Designing a nanobody against an HTH luxR-type domain-containing protein

The target is an HTH luxR-type domain-containing protein from Actinomycetes: MQGSSARLTEQELNVARLAREGLTNRDIGARLFISARTAEYHLRKVFTKLGIRGRAELKTALAELDSEAR

The starting nanobody, numbered sequentially along its chain: QVQLVESGGGLVQAGGSLRLSCAASGFTHKIFGMRWYRQAPGKEREWVAAIFVRSGGTYYADSVKGRFTISRDNAKNTVYLQMNSLKPEDTAVYYCNVLSISRELIIDNYWGQGTQVTVSA

Predicted structure:
Amino acid sequence: MQGSSARLTEQELNVARLAREGLTNRDIGARLFISARTAEYHLRKVFTKLGIRGRAELKTALAELDSEAR
Amino acid sequence: QVQLVESGGGLVQAGGSLRLSCAASGFTHKIFGMRWYRQAPGKEREWVAAIFVRSGGTYYADSVKGRFTISRDNAKNTVYLQMNSLKPEDTAVYYCNVLSISRELIIDNYWGQGTQVTVSA
């Protein structure tokens, strides 16, 4: 069936992994030298690409991708 | 080629049950997650339930919690939606949705053609 394709970028993965560890958007921003708003933007794109609703599902979704090195 | 074959829809009285099935085949990349959505006439398509393939973790929309159960059969790449205590508000076309992922982290999103569920009062 016809579908869509989307690639998870390196920056999106960096943000998602920190969010999985419990960092707020502000803390993620400080860690990655981006704004809290930019971190939020990347997380929203991650949620859409992984087909999840938010942070509650993030740990499970990332484990499905790959659980190794951060 | 990827195929999603949905079945199990039909007409049922309020309070009744139906079991939907979606058989997935032809995937060359890992199936990442399997999901059910629904769309009632004149409304936007809404998420209903999800299951992650490796962990088996399940998630539900608030409107169906306690009534619907998503499950899968690993051997067949088949996802099910057991729908109990059906209400007229559950009337919709139900769509199977499957996400696959490549080693390059490209996520492909596939949709079935849908199966009609009609719940009469």
């Amino acid at each position: 069936m016809q579908g869509s394709s989307a690639r998870l970028t390196e920056q999106e993965l960096n943000v998602a992994r920190l969010a999985r560890e419990g960092l707020t958007n502000r803390d993620i921003g400080a860690r990655l030298f981006i704004s809290a708003r930019t971190a939020e933007y990347h997380l929203r794109k991650v949620f859409t690409k992984l087909g999840i609703r938010g942070r509650a599902e993030l740990k499970t979704a990332l484990a499905e991708l790959d659980s190794e090195a951060r | 080629q990827v195929q999603l074959v949905e079945s199990g829809g039909g007409l049922v009285q309020a309070g009744g049950s139906l079991r939907l099935s979606c058989a997935a085949s032809g995937f060359t990349h890992k199936i990442f997650g399997m999901r059910w959505y629904r769309q009632a006439p004149g409304k936007e398509r809404e998420w209903v339930a999800a299951i992650f393939v490796r962990s088996g973790g399940t998630y539900y929309a608030d409107s169906v919690k306690g009534r619907f159960t998503i499950s899968r059969d690993n051997a067949k790449n088949t996802v099910y939606l057991q729908m109990n205590s059906l209400k007229p508000e559950d009337t919709a076309v139900y769509y199977c949705n499957v996400l696959s992922i490549s080693r390059e982290l490209i996520i492909d999103n596939y949709w079935g053609q849908g199966t009609q569920v009609t719940v009469s009062a």

All structures and binding changes here are a computer model's predictions, not measurements.

The first design swaps F32L in the binder's CDR1 and R103Y and I106T in CDR3. Its predicted affinity stands below that of the start, which remains the working design. Binder F32 had rested against target L50, A61, E64 and L65, and I106 against target R7. Leucine may cover that mostly hydrophobic patch less well than a ring, but the model cannot place the variant reliably.

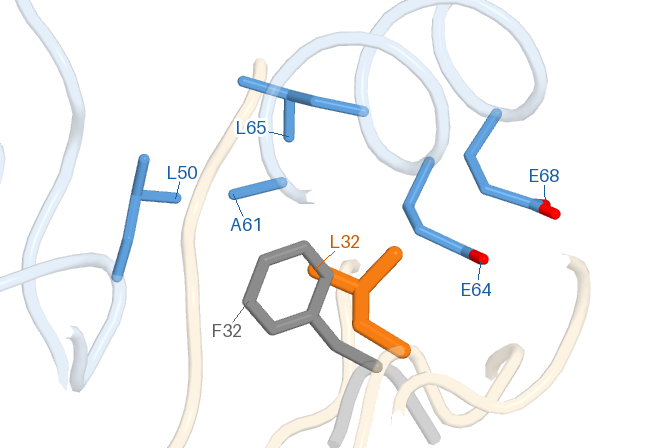
F32L is shown near target L50, A61, E64 and L65, with the old side chain gray, the new one orange and target residues blue. These views use one predicted model apiece and draw its polar contacts as dashes; the text follows the consensus of the predictions, so the two can differ.

Next come R54K in CDR2, I106T and D108Y. Calculations indicate that they are neutral toward complex formation, so they are not kept. Binder K54 retains the backbone hydrogen bond to target E64 and adds a bond to S67. Meanwhile, binder T106 only grazes target R7, and Y108 leans on target S5 where aspartate had hydrogen bonded. Gains and losses may cancel.

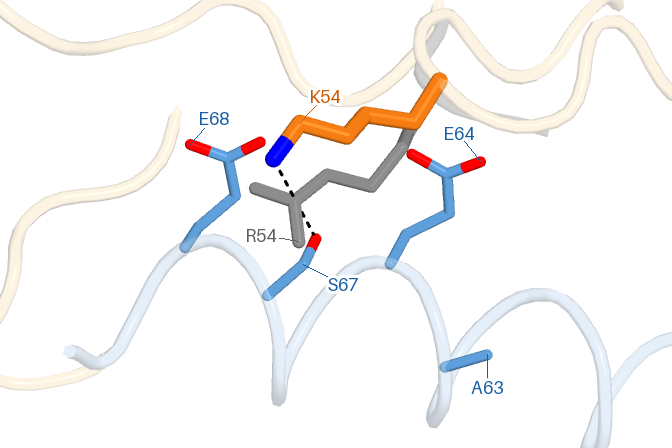
R54K is shown with target E64 and S67.

With G56K, I101S, E104G and N109L, the binder is expected to grip far more loosely than the working design, and the swaps are dropped. Binder I101 had lain against target L65, and N109 had paired backbones with target S4. Serine plausibly gives up a hydrophobic contact, though no trustworthy structure emerges to check this.

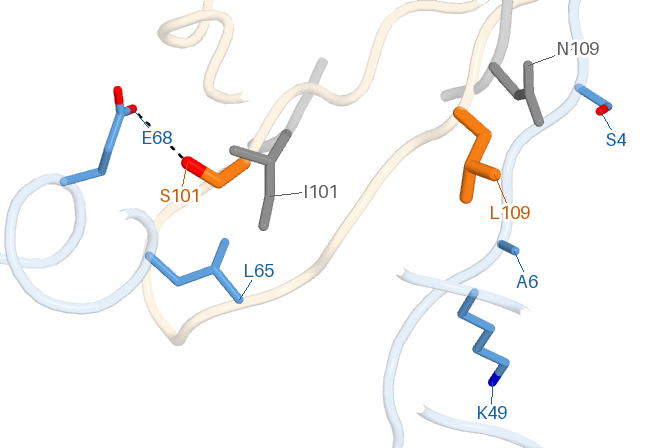
N109L and I101S are shown with target S4, K49 and L65.

For L105Y, I106T, I107V and D108H, all in CDR3, the predicted result is a gain in binding, and this becomes the working design. Binder Y105 keeps leucine's backbone pairing with target L8, while its side chain meets L13, L65 and A69 and hydrogen bonds to R17. A ring with a polar tip suits a greasy site with a charged edge. Binder V107 still pairs with target A6 but loses isoleucine's packing, and H108 preserves the bond to target S5. Tyrosine is the likeliest contributor, though it is not tested alone.

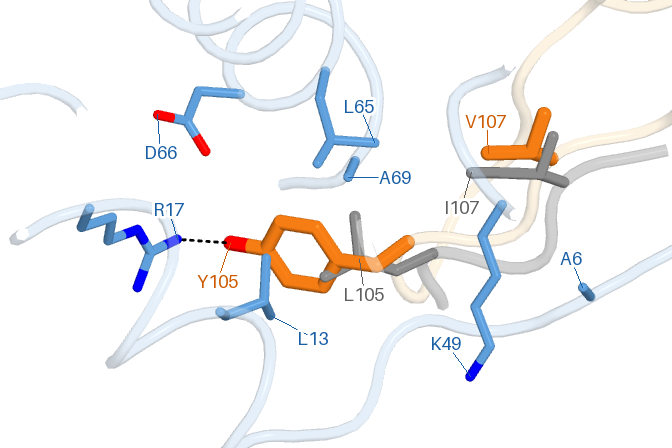
L105Y and I107V are shown with target A6, L13, R17, L65 and A69.

The F32H and E104Q design keeps the working design's predicted strength and is not adopted. Binder H32 leaves target L50, A61 and L65 and hydrogen bonds to E68 instead. Binder Q104 trades a salt bridge with target R7 for a backbone hydrogen bond. Polar contacts seem able to offset some lost packing here.

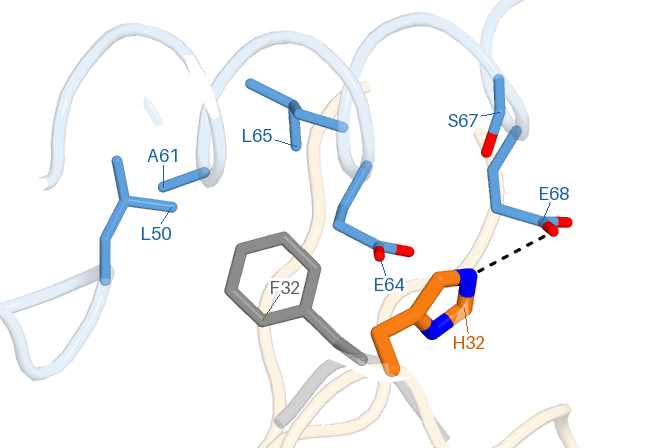
F32H is shown with target L50, A61, E64, L65 and E68.

The model says S102K, R103S and Y105L greatly weaken the interface, so they are discarded. Binder L105 still touches target L13 and L65 but loses A69 and the bond to R17. Binder positions 102 and 103, which had brushed the target's C-terminal end, lose touch with it. The shrunken contact at 105 is a reasonable suspect.

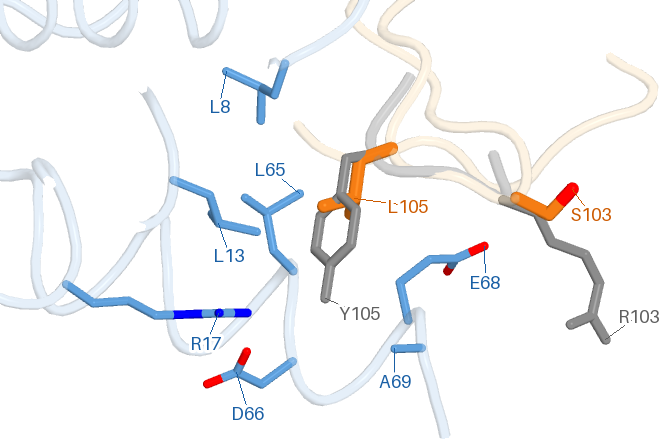
Y105L and R103S are shown with target L13, R17, L65 and A69.

Predicted affinity after R35L and R103P stands level with the working design, which stays. Binder L35 still sits against target G51 but cannot make arginine's hydrogen bond to its backbone. The binder's framework W47 supplies one instead, perhaps compensating. Binder P103 gives up only glancing contacts.

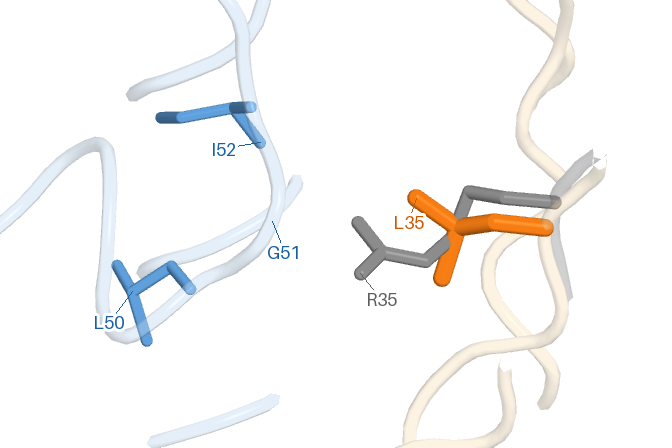
R35L is shown with target L50, G51 and I52.

Calculations find L99Y and N109I neutral toward complex formation, and neither is kept. Binder Y99 extends leucine's contact with target L50 to G51, but binder F32 loses target A61 and L65. Binder I109 pairs with target S4 just as asparagine did, as befits a contact made through the backbone.

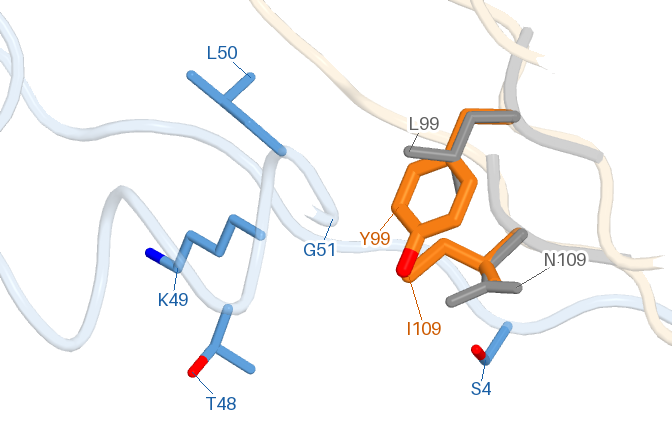
L99Y and N109I are shown with target S4, L50 and G51.

Once R54K, G57S and E104G are made, the binder is expected to grip more tightly, and all are carried forward. Binder K54 again adds a hydrogen bond to target S67, while S57 just brushes target T60. Binder G104 replaces the salt bridge to target R7 with a backbone bond, and Y105 gains a bond to target D66. Glycine may help the loop settle, but R54K was earlier part of a neutral design and E104G of a much poorer one, so credit is uncertain.

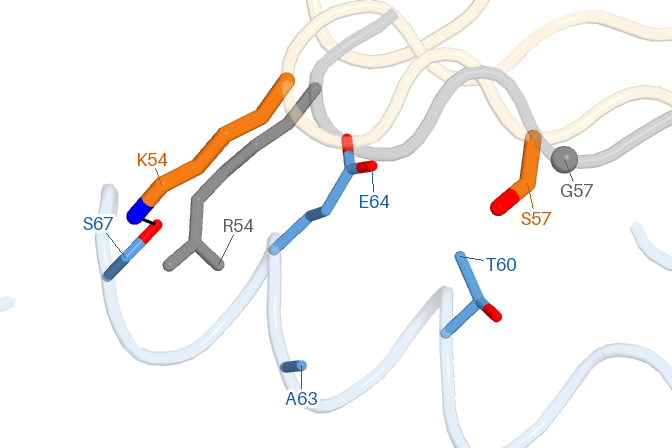
R54K and G57S are shown with target T60, E64 and S67.

For G104E, Y105G and H108Y, the computed result is a large loss of binding, and the working design stands. There is no dependable structure, but glycine at binder position 105 has no side chain to cover target L13, L65 and A69 or reach R17 and D66. That seems a likelier cause than restoring the original glutamate at 104.

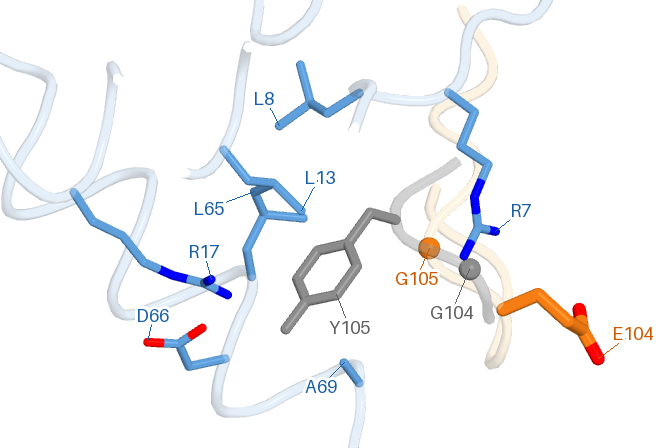
Y105G and G104E are shown with target R7, L13, R17, L65 and D66.

The I101P and S102I design loses much of its predicted strength and is set aside, with no reliable placement on the target. Binder I101 had rested on target L65 and E68, whereas S102 hardly met A69. Proline could both reduce that packing and distort CDR3.

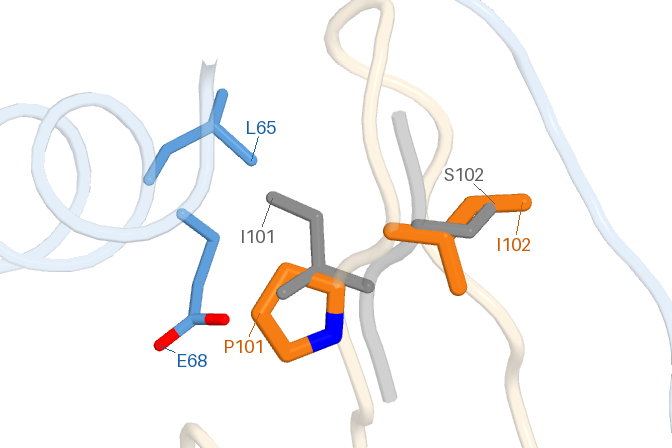
I101P and S102I are shown with target L65 and E68.

The model says R35L and Y105W strengthen the interface, making this the working design. Binder W105 gives up the side-chain bonds to target R17 and D66, but spreads over L8, L13, L65, D66 and A69 and adds a backbone bond to A69. Binder W47 again takes over the bond to target G51. Since R35L was previously part of a neutral design, the larger ring may be responsible.

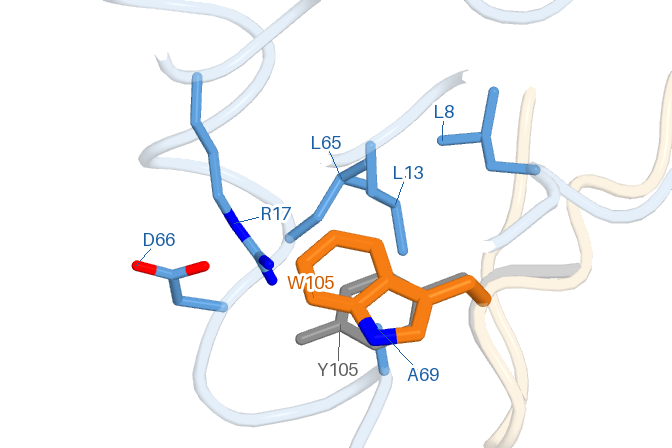
Y105W is shown with target L8, L13, R17, L65, D66 and A69.

Predicted affinity after L35Y, F52Y and W105R stands far below the working design, so none survives. Binder R105 forms a salt bridge with target E10, but loses A69 and brings positive charge near R7. Binder Y35 bonds to the backbone of target L50 while W47 loses its bond to G51, and binder Y52 gains a bond to target E57 but leaves A61. The new polar contacts apparently cannot repay the losses.

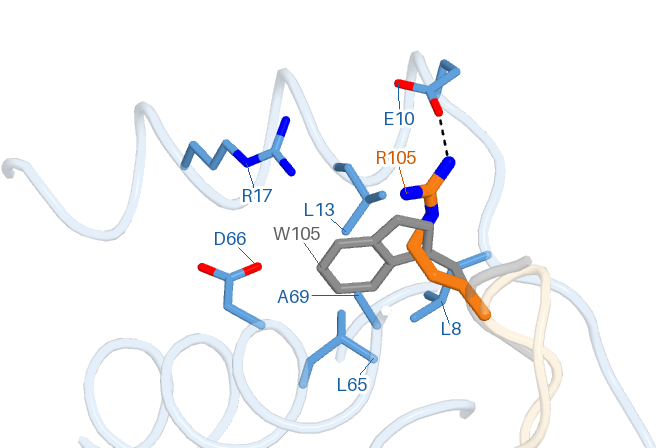
W105R is shown with target E10, L13, R17, L65 and A69.

Calculations indicate that F32R, K54R, S55N and Y110K strongly disfavor complex formation, and they are dropped. Binder F32, K54 and S55 had all gathered around target E64, and Y110 had lain on target Q2 and G3. Arginine at 32 may suit the neighboring target L65 poorly, but without a credible structure the cause stays open.

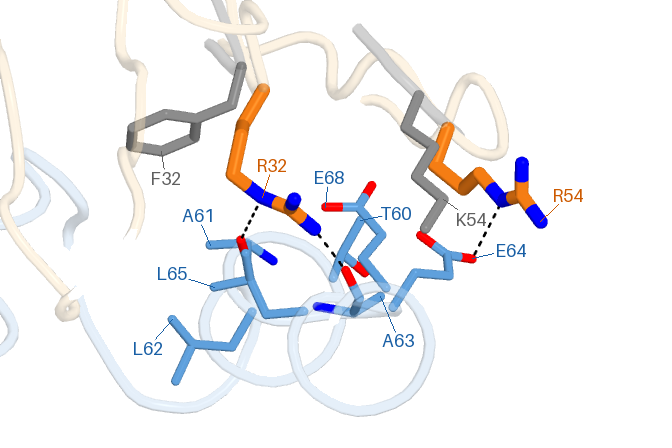
F32R and K54R are shown with target A61, E64, L65 and E68.

With G104A, W105F and H108Y, the expected grip is far looser, and the working design is unchanged. Binder A104 and F105 both lose backbone bonds to target A69, and the smaller ring no longer packs against L8, L13 or D66. Binder Y108 loses the hydrogen bond to target S5. Phenylalanine has neither tryptophan's breadth nor tyrosine's hydroxyl, so a ring alone may not suffice.

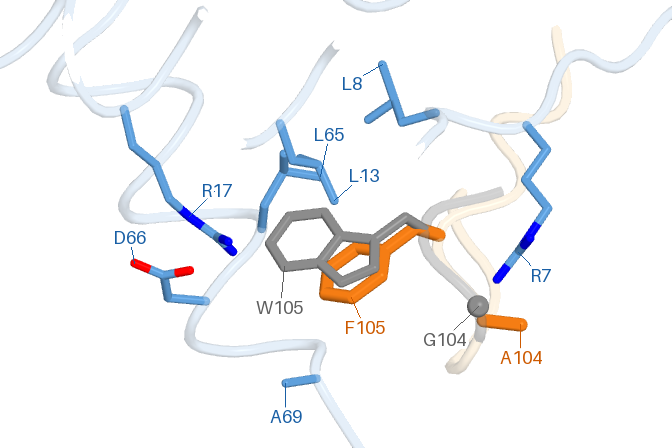
W105F and G104A are shown with target R7, L8, L13, L65 and A69.

For K30P and G33I in CDR1, together with W105Y, the predicted result is a gain, and this becomes the working design. Binder Y105 recovers its bonds to target R17 and D66. Binder P30 touches target E68 as lysine did, I33 just reaches target L50, G51 and I52, and F32 regains target L50 and A61. Both directions of the tyrosine and tryptophan exchange have now accompanied gains, so the better ring may depend on its partners.

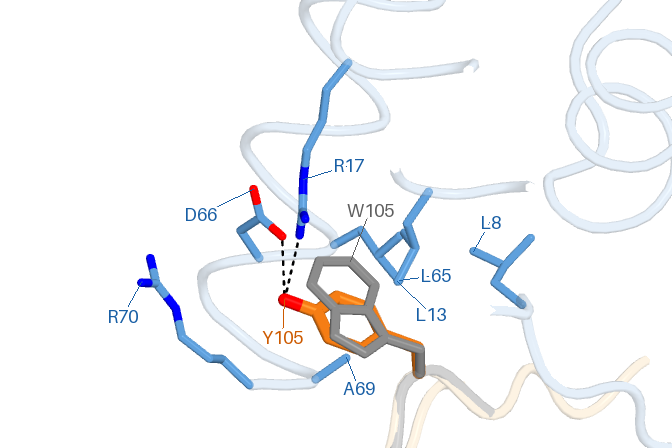
W105Y is shown with target L13, R17, L65, D66 and A69.

The Y59N, Y105E and N109D design loses a great deal of predicted strength and is not kept. No convincing complex is modelled. Binder Y59 had rested on target E57 and bonded to T60, a reach asparagine probably lacks. Glutamate at 105 would put charge beside the target's leucines and acidic D66.

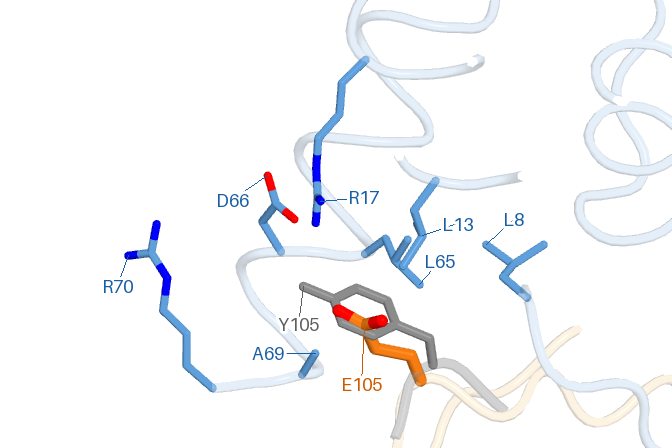
Y105E is shown with target L13, R17, L65 and D66.

The model says S102G, Y105W and Y110S weaken the interface, so the working design stays. Binder G102 loses a faint contact with target A69. Binder W105 drops the bonds to target R17 and D66, this time without spreading further. Binder S110 barely reaches target Q2 and G3, and the binder's framework V2 and L4 let go of target M1. Losses at either site could explain the result.

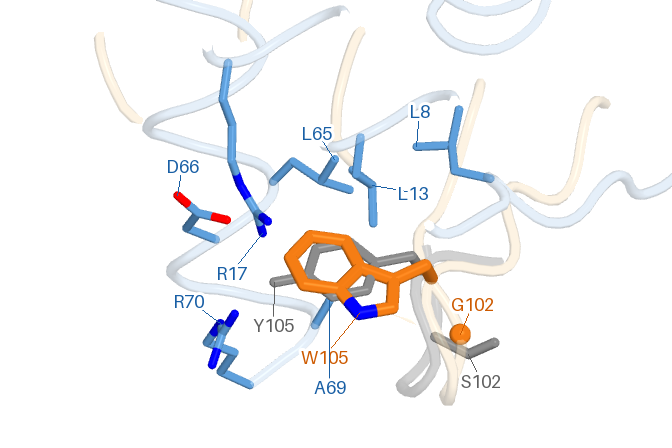
Y105W and S102G are shown with target L13, R17, L65, D66 and A69.

The best design overall carries K30P, G33I, R35L, R54K, G57S, E104G, L105Y, I106T, I107V and D108H. It is predicted to bind far better than the start, with a confidently modelled interface: QVQLVESGGGLVQAGGSLRLSCAASGFTHPIFIMLWYRQAPGKEREWVAAIFVKSGSTYYADSVKGRFTISRDNAKNTVYLQMNSLKPEDTAVYYCNVLSISRGYTVHNYWGQGTQVTVSA

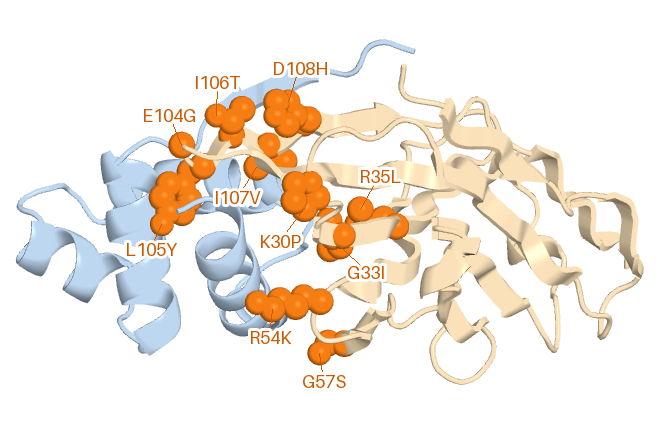
The final complex is shown with the target pale blue, the binder pale orange and side chains that differ from the start as orange spheres.

For this target, the predictions favor a CDR3 that pairs its backbone with the target's N-terminal strand and the residue just beyond it, joining binder positions 109, 107 and 105 to target S4, A6 and L8. Position 105 does best with tyrosine, which covers target L13, L65 and A69 while bonding to R17 and D66, or in some settings with tryptophan. Around it, the favored binder has glycine at 104, isoleucine at 101 against target L65, a hydrogen bond from 108 to target S5, and tyrosine at 110 over the target's N terminus.

Elsewhere, the predictions favor phenylalanine at binder positions 32 and 52 against the target's C-terminal helix, K54 and S55 bonding around target E64, and Y59 reaching target E57 and T60. Leucine serves at 35, where binder W47 can bond to target G51. Since the swaps came in groups, the warnings are inferences: avoid small or charged residues or phenylalanine at 105, serine or proline at 101, and trading away the tyrosines at 59 and 110.